# Side-chain choices in a minibinder for ribosomal protein bL9

The starting design is a 94-residue minibinder modelled with its second helix lying against bacterial large ribosomal subunit protein bL9, while its first and third helices add contacts of their own.

Target sequence: MQVILIKDVNRLGKAGEVKNVADGYARNYLLARGLAVIATESALKEFAAREEEQRRQNERERATAQQRAQQLGDIELAFTAKVGESERLYGSITSADIARALEAQLGEPVDRRKVLLSDPIRELGRHKVQVRLHPDVTITVTAIVKPEA

Starting binder sequence: PKELLIEGVKGEIAYLEDRLDNGTFKDEQEHIDHLGALHQNEAVLEILQNPELSEEEQKRRVKRRLPVLEKFEREYPSQPAKEMLEAHRRFINS

A model of the two together, with the target as the first chain:
């Protein structure tokens, strides 16, 4: 009996593979446990179509993020902060602050977790900050920190 | 009878794991057949060790798998499989 694996089965194969197995093994183990389906012509077409649709969706999402990255490549975010002696801020500019400023400028929500800031900004000047739009797409925005008058 | 079958099934599992880990197969189909036998024996062991199943229900589920295990032993004879199948028949008919 031919079956399509719908989950990885150790030592047998990975999801999407077609295997020729004994009928009893198929019926009593693989099918019964939801690890495979019978490899009919319609099942093969349906599985292939589902895999193709998932691939196309992933490509659309990546392409959208790439276009957005190109549109946002020159984003500058302005901040004012109180400074002490030696150009150090009394506080800091956090990833949450950058997300809020970016949201205000774009007019849409920005998740602070997508702002890749390892350390809060504690100095005046221009700071490059990476923002993740997609697992494979990152932009760089410039945070410009000026002293409060 | 149930304990003897559990011991026989565990022996067959150990034999099949050794064949799969250390053995040489003629082709991919022989490898798949042995893997199938391993998984079927693991399923039998799960049935026998399930405290939620009555012994009558265990016998019914084990009986359903016996023809598959017999076919495997006919195609790939071994002493552990033969002994396990004898213990199977004794448990089902006990």
């Amino acid at each position: 009996m031919q079956v399509i694996l719908i989950k990885d089965v150790n030592r047998l194969g990975k999801a999407g593979e077609v295997k020729n197995v004994a009928d009893g093994y198929a019926r009593n183990y693989l099918l019964a446990r939801g690890l495979a389906v019978i490899a009919t012509e319609s099942a093969l077409k349906e599985f292939a179509a589902r895999e193709e649709e998932q691939r196309r969706q992933n490509e659309r999402e990546r392409a959208t993020a790439q276009q957005r990255a190109q549109q946002l490549g020159d984003i500058e975010l302005a901040f004012t902060a109180k400074v002490g002696e030696s150009e150090r801020l009394y506080g800091s500019i956090t990833s949450a602050d950058i997300a809020r400023a970016l949201e205000a400028q774009l007019g849409e929500p920005v998740d602070r977790r997508k702002v890749l800031l390892s350390d809060p900004i504690r100095e005046l000047g221009r700071h490059k900050v990476q923002v993740r739009l997609h697992p494979d797409v990152t932009i760089t925005v410039t945070a410009i920190v000026k002293p409060e008058a | 009878p149930k304990e003897l079958l559990i011991e026989g099934v565990k022996g067959e599992i150990a034999y099949l794991e050794d064949r799969l880990d250390n053995g040489t197969f003629k082709d991919e189909q022989e490898h798949i057949d042995h893997l199938g036998a391993l998984h079927q024996n693991e399923a039998v062991l799960e049935i026998l060790q399930n405290p939620e199943l009555s012994e009558e229900e265990q016998k019914r589920r084990v009986k359903r798998r016996l023809p598959v295990l017999e076919k495997f032993e006919r195609e790939y004879p071994s002493q552990p499989a033969k002994e396990m199948l004898e213990a199977h028949r004794r448990f089902i008919n006990s």

On binder helix 2, Ile32, Leu35 and His39 rest against a patch formed by target Arg11, Leu12, Val21, Tyr25 and Tyr29. Binder Asp21, Glu28 and Glu46 form salt bridges with target Arg11, Lys19 and Arg33, respectively.

All structures and effects here come from computation, not from laboratory measurement. Each step tests one binder mutation against the current lead, the best design so far.

## 1. Gln29 to Glu

Gln29, on helix 2, hydrogen-bonds to the backbone of target Asn20. What happens if it becomes Glu?

Prediction: The mutation is expected to reduce affinity and is dropped. The binder cannot be placed reliably on the target. Glu lacks the hydrogen-bond donor of Gln, which may matter in this starting interface.

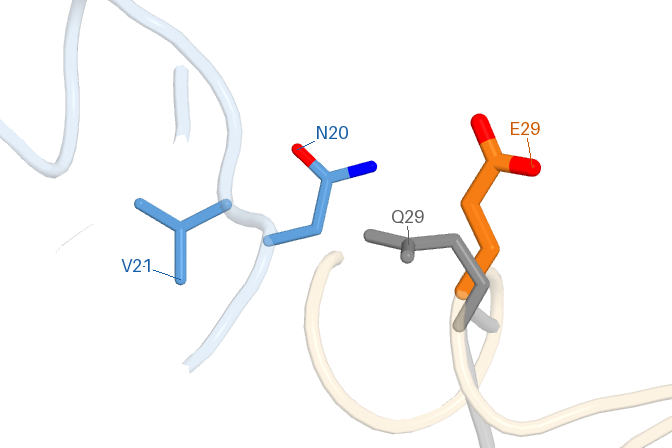
Gln29 to Glu beside target Asn20 and Val21, with the old side chain gray, the new one orange and target residues blue. Here and below, any dashes link polar atoms that lie close in one sampled model; some don't hold up in repeat predictions, and the text doesn't count them.

## 2. Leu20 to Trp

Leu20, on helix 1, only grazes target Arg11. How does the larger Trp fare?

Prediction: Predicted binding is about the same, so Leu stays. Trp lies against target Arg11, whose salt bridge moves from binder Asp21 to Glu17. The gains and losses may cancel.

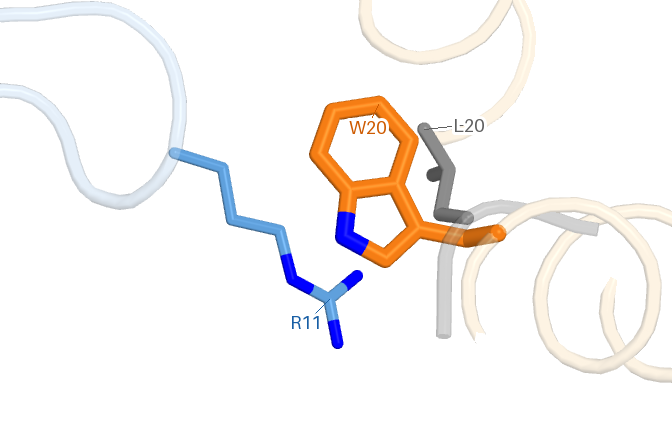
Leu20 to Trp beside target Arg11.

## 3. Gln29 to Ser

What if Gln29, with its bond to the target Asn20 backbone, is shortened to Ser?

Prediction: Ser is disfavored by the calculation, and Gln remains. No dependable bound arrangement emerges. Ser may be too short to make a bond that the starting design seems to need.

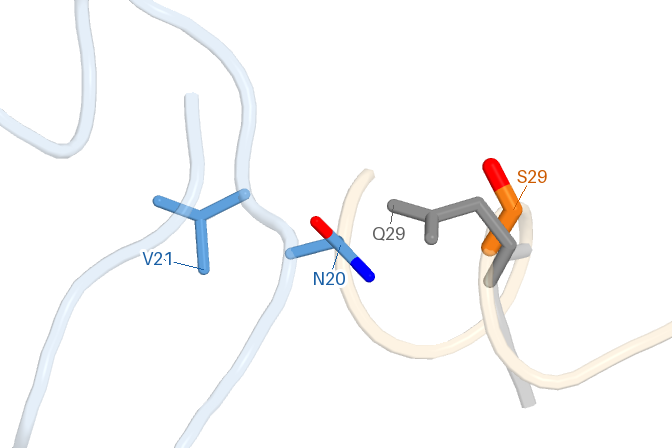
Gln29 to Ser near target Asn20 and Val21.

## 4. Arg64 to Gln

Arg64, on helix 3, makes glancing contact with target Asn28. What does an uncharged Gln do there?

Prediction: The mutation is predicted to be harmless but is not adopted. Gln also just brushes target Asn28, suggesting that neither side chain contributes much.

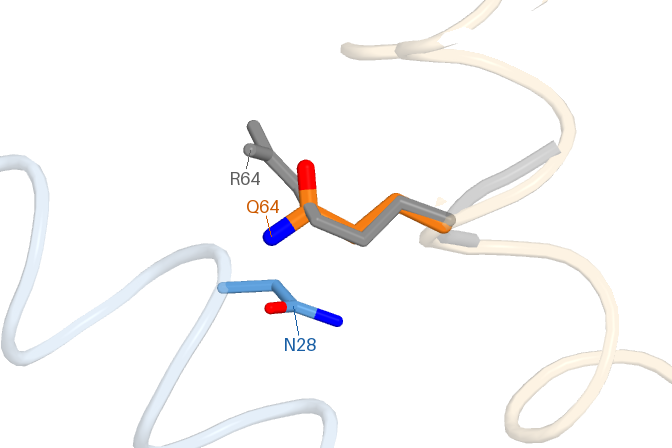
Arg64 to Gln next to target Asn28.

## 5. Arg65 to Phe

The neighboring Arg65 also scarcely reaches target Asn28. What follows from replacing it with aromatic Phe?

Prediction: Predicted binding is far stronger, and this variant becomes the current lead. Phe65 packs against target Asn28, while binder Gln40 moves its hydrogen bond from the target Gly24 backbone to Asn28. A flat, rigid ring probably offers that residue a better surface than a flexible, charged chain does.

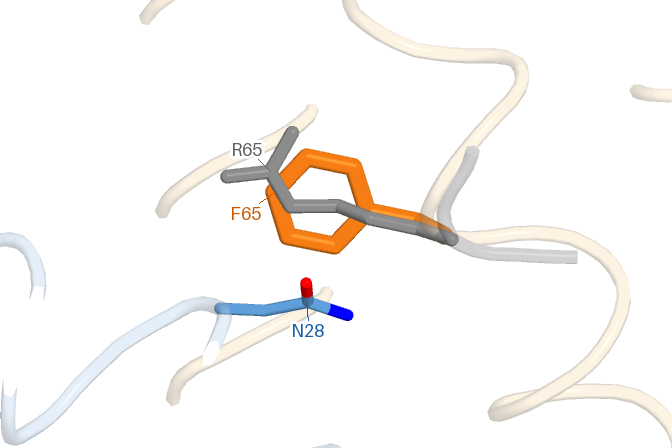
Arg65 to Phe beside target Asn28.

## 6. Gln29 to Glu

With Phe65 present, Gln29 is only marginally in contact with target Asn20. How does Glu compare in this setting?

Prediction: The score is essentially unchanged, and Gln is retained. Glu has no lasting contact with the target, while binder Ile32 gains packing against target Tyr25. The contrast with step 1 suggests that Phe65 makes the interface less dependent on position 29.

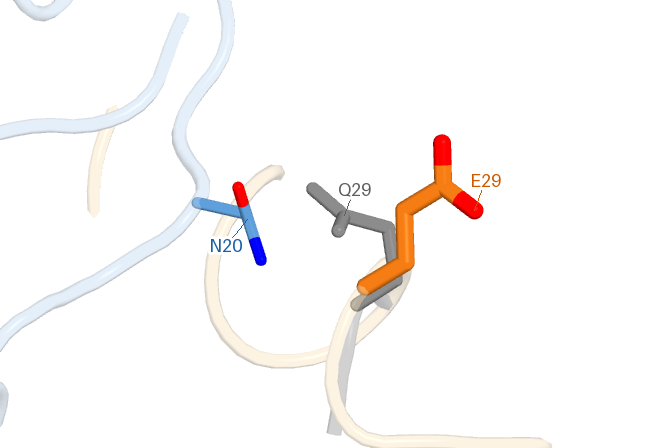
Gln29 to Glu near target Asn20.

## 7. Gln40 to Arg

Gln40, on helix 2, rests on target Tyr25 and hydrogen-bonds to target Asn28. What is the effect of Arg?

Prediction: Arg is expected to reduce affinity sharply and is rejected. The model finds no convincing position for the binder. A longer, charged side chain may be hard to accommodate between these target residues.

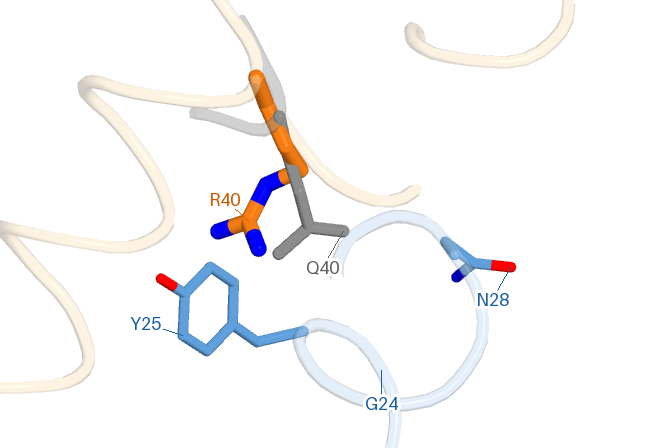
Gln40 to Arg with target Gly24, Tyr25 and Asn28.

## 8. His31 to Arg

His31, on helix 2, lightly touches target Arg11. How does the design respond to Arg here?

Prediction: The mutation is expected to enhance affinity and joins Phe65 in the current lead. Arg31 hydrogen-bonds to the backbone of target Arg11, probably because its length brings a donor within reach of that loop. Elsewhere, the binder Arg64 backbone gains a hydrogen bond to target Asn28, and binder Glu28 loses its salt bridge with target Lys19.

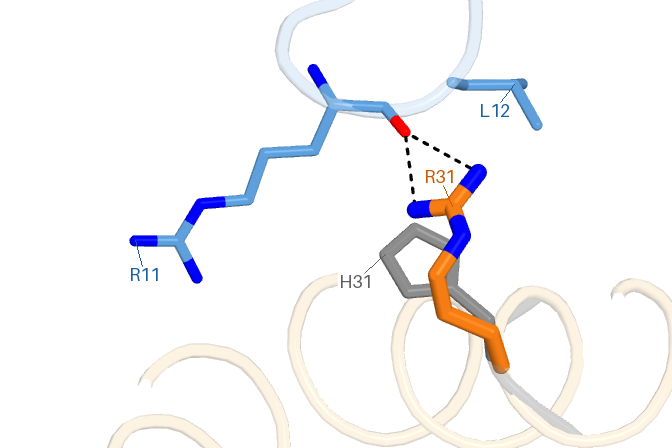
His31 to Arg beside target Arg11 and Leu12.

## 9. His39 to Gln

His39, on helix 2, sits against target Tyr25 and Tyr29 and hydrogen-bonds to the former. What does Gln do in its place?

Prediction: This variant is inferior by the score, so His stays. Gln keeps those interactions and adds a hydrogen bond to the target Asn10 backbone, so the contacts do not explain the result. Possibly a ring fits the tyrosines better.

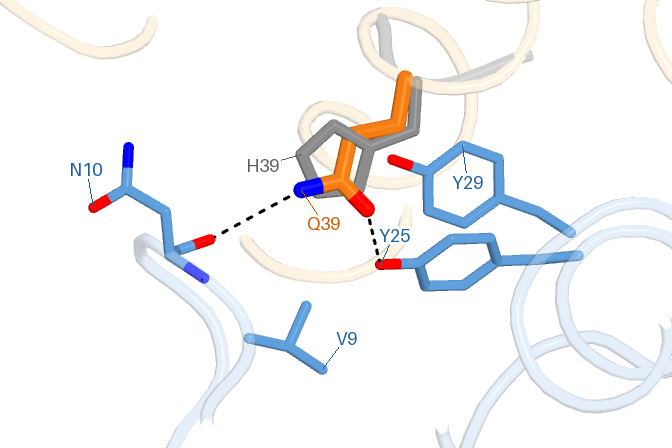
His39 to Gln among target Val9, Asn10, Tyr25 and Tyr29.

## 10. Gly36 to Tyr

Gly36, in the middle of helix 2, makes minimal contact with target Tyr25. What happens when it becomes Tyr?

Prediction: The mutation is predicted to be very harmful and is discarded. The complex no longer has a trustworthy arrangement. Having no side chain, Gly probably lets the helix approach the target closely, leaving no room for a large ring.

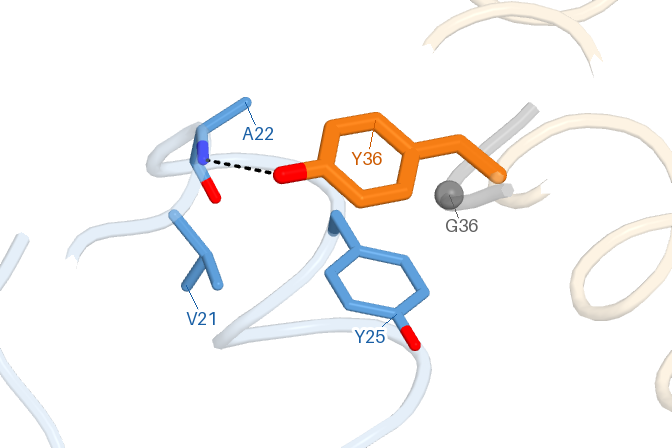
Gly36 to Tyr near target Val21, Ala22 and Tyr25.

## 11. Gln40 to Met

Gln40 still packs against target Tyr25 and bonds to target Asn28. How does nonpolar Met compare?

Prediction: Expected affinity hardly changes, and Gln is kept. Met preserves the Tyr25 packing, but the hydrogen bonds to target Asn28 from position 40 and the binder Arg64 backbone disappear. Together with step 7, this suggests that size and neutrality matter more here than hydrogen bonding.

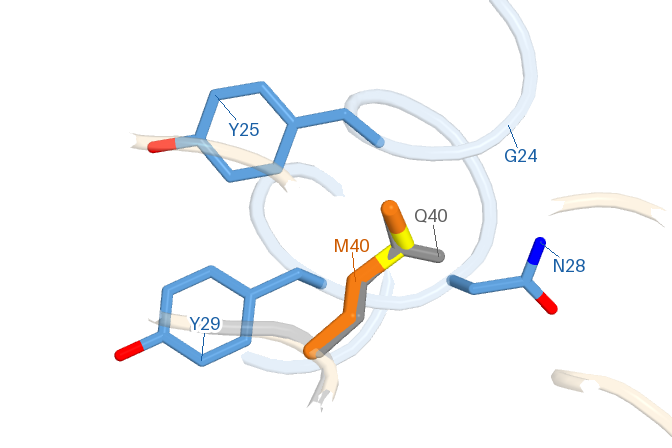
Gln40 to Met with target Gly24, Tyr25, Asn28 and Tyr29.

## 12. Leu35 to Lys

Leu35, on helix 2, nestles against target Arg11 and Leu12. What comes of changing it to Lys?

Prediction: Lys is strongly disfavored by the calculation, and Leu remains. The binder's placement becomes uncertain. The likely cost is a loss of hydrophobic packing combined with a positive charge close to target Arg11.

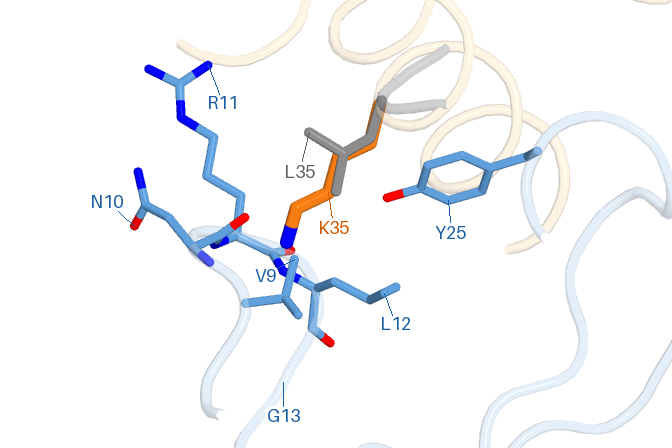
Leu35 to Lys, overlaid on the current lead's pose, with target Asn10, Arg11, Leu12 and Tyr25.

## 13. Asp21 to Asn

Asp21, on helix 1, forms a salt bridge with target Arg11. What if Asn removes its charge?

Prediction: Predicted binding holds steady, and the current lead is unchanged. Asn only skims target Arg11, but binder Glu17 takes over the salt bridge, which probably compensates.

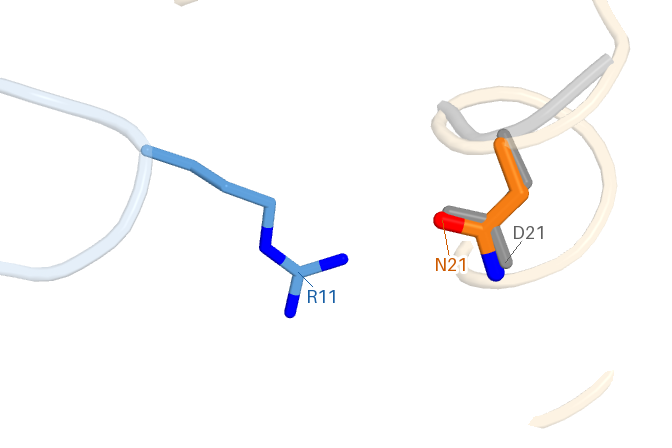
Asp21 to Asn beside target Arg11.

## 14. Gln29 to Val

In the current lead, Gln29 hydrogen-bonds to the target Asn20 backbone. How does short, nonpolar Val perform?

Prediction: Val is predicted to be harmless, though it is not carried forward. It makes no persistent target contact, and the binder Arg64 backbone loses its bond to target Asn28. Neither hydrogen bond appears essential in this design.

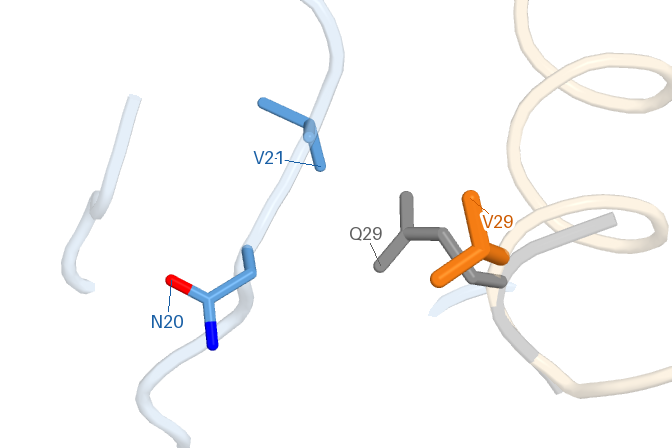
Gln29 to Val near target Asn20 and Val21.

## 15. Phe65 to Lys

Phe65 lies against target Asn28. What happens with Lys at this position?

Prediction: Predicted binding is weaker, so Phe stays. Lys hydrogen-bonds to the target Asn28 backbone, but binder Gln40 and Arg64 lose their bonds to that residue, and Gln40 returns to the target Gly24 backbone. As with the original Arg, a flexible, charged chain seems a poor substitute for the ring.

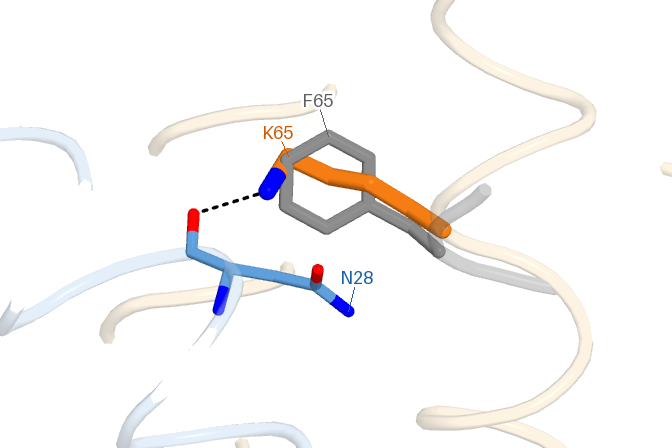
Phe65 to Lys beside target Asn28.

## 16. Gln29 to Thr

What does small, polar Thr do in place of Gln29, the binder's link to the target Asn20 backbone?

Prediction: The calculation has no clear preference, and Gln stays. Thr has no stable target partner, while binder Ile32 picks up contact with target Tyr25. The rest of the interface again seems able to manage without this link.

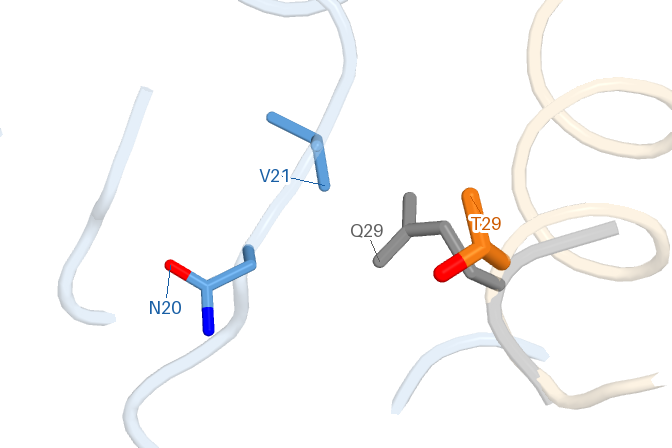
Gln29 to Thr near target Asn20 and Val21.

## 17. Asp21 to Leu

Asp21 remains paired with target Arg11. What is the effect of hydrophobic Leu?

Prediction: Affinity is expected to be similar, and Asp is retained. Leu makes no consistent target contact, and binder Ile32 loses its packing against target Val21. Binder Glu17 again pairs with target Arg11, suggesting that either acid can serve.

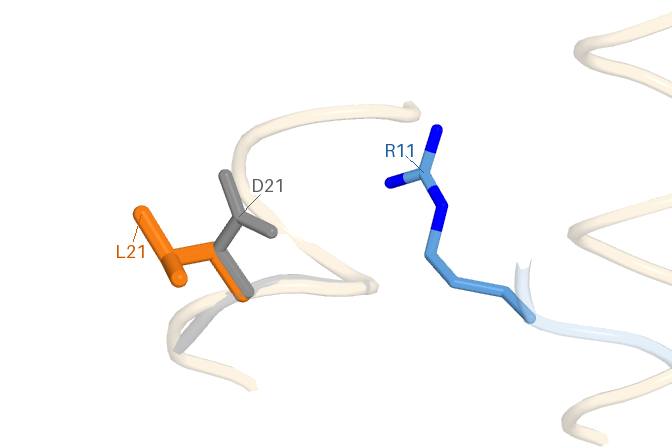
Asp21 to Leu near target Arg11.

## 18. Val68 to Gln

Val68, on helix 3, rests on target Gly24. How does the longer, polar Gln fare?

Prediction: The two are about level by the score, so Val stays. Gln keeps the packing and adds a hydrogen bond to the target Gly24 backbone. That bond may only repay the cost of removing water from the amide.

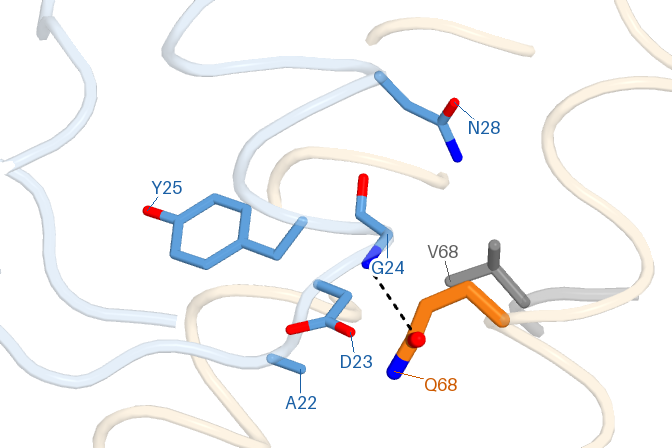
Val68 to Gln with target Ala22, Asp23, Gly24, Tyr25 and Asn28.

## The final design

The best design of the series is the variant from step 8, carrying Arg65 to Phe and His31 to Arg. Its predicted binding is far stronger than that of the start, and its interface is modelled with confidence.

Final binder sequence: PKELLIEGVKGEIAYLEDRLDNGTFKDEQERIDHLGALHQNEAVLEILQNPELSEEEQKRRVKRFLPVLEKFEREYPSQPAKEMLEAHRRFINS

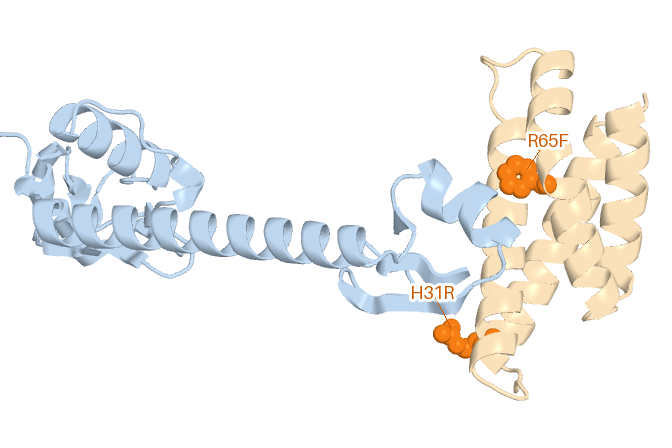
The whole final complex, with the target pale blue, the binder pale orange and the side chains of binder Arg31 and Phe65 as orange spheres.

## What does this target want from a binder?

The predictions favor a closely fitting helix 2, with hydrophobic Leu35 against target Arg11 and Leu12, tiny Gly36 near target Tyr25, and the His39 ring against target Tyr25 and Tyr29. Binder position 40 suits a neutral, medium-length side chain such as Gln or Met. Around this core, they favor aromatic Phe65 on target Asn28 and a long hydrogen-bond donor, Arg31, reaching the target Arg11 backbone. Binder Ile32, Ala43 and Glu46 also make contacts, but no step tests them.

Binder positions 20, 21, 64 and 68 tolerate the mutations tried, position 21 probably because Glu17 can stand in. Position 29 is tolerant in designs that carry Phe65.

The predictions argue against Lys at binder position 35, a bulky ring at 36, Gln at 39, Arg at 40 and a flexible positive side chain at 65. They also show that a new hydrogen bond is not enough by itself, since those introduced at positions 39, 65 and 68 bring no predicted gain.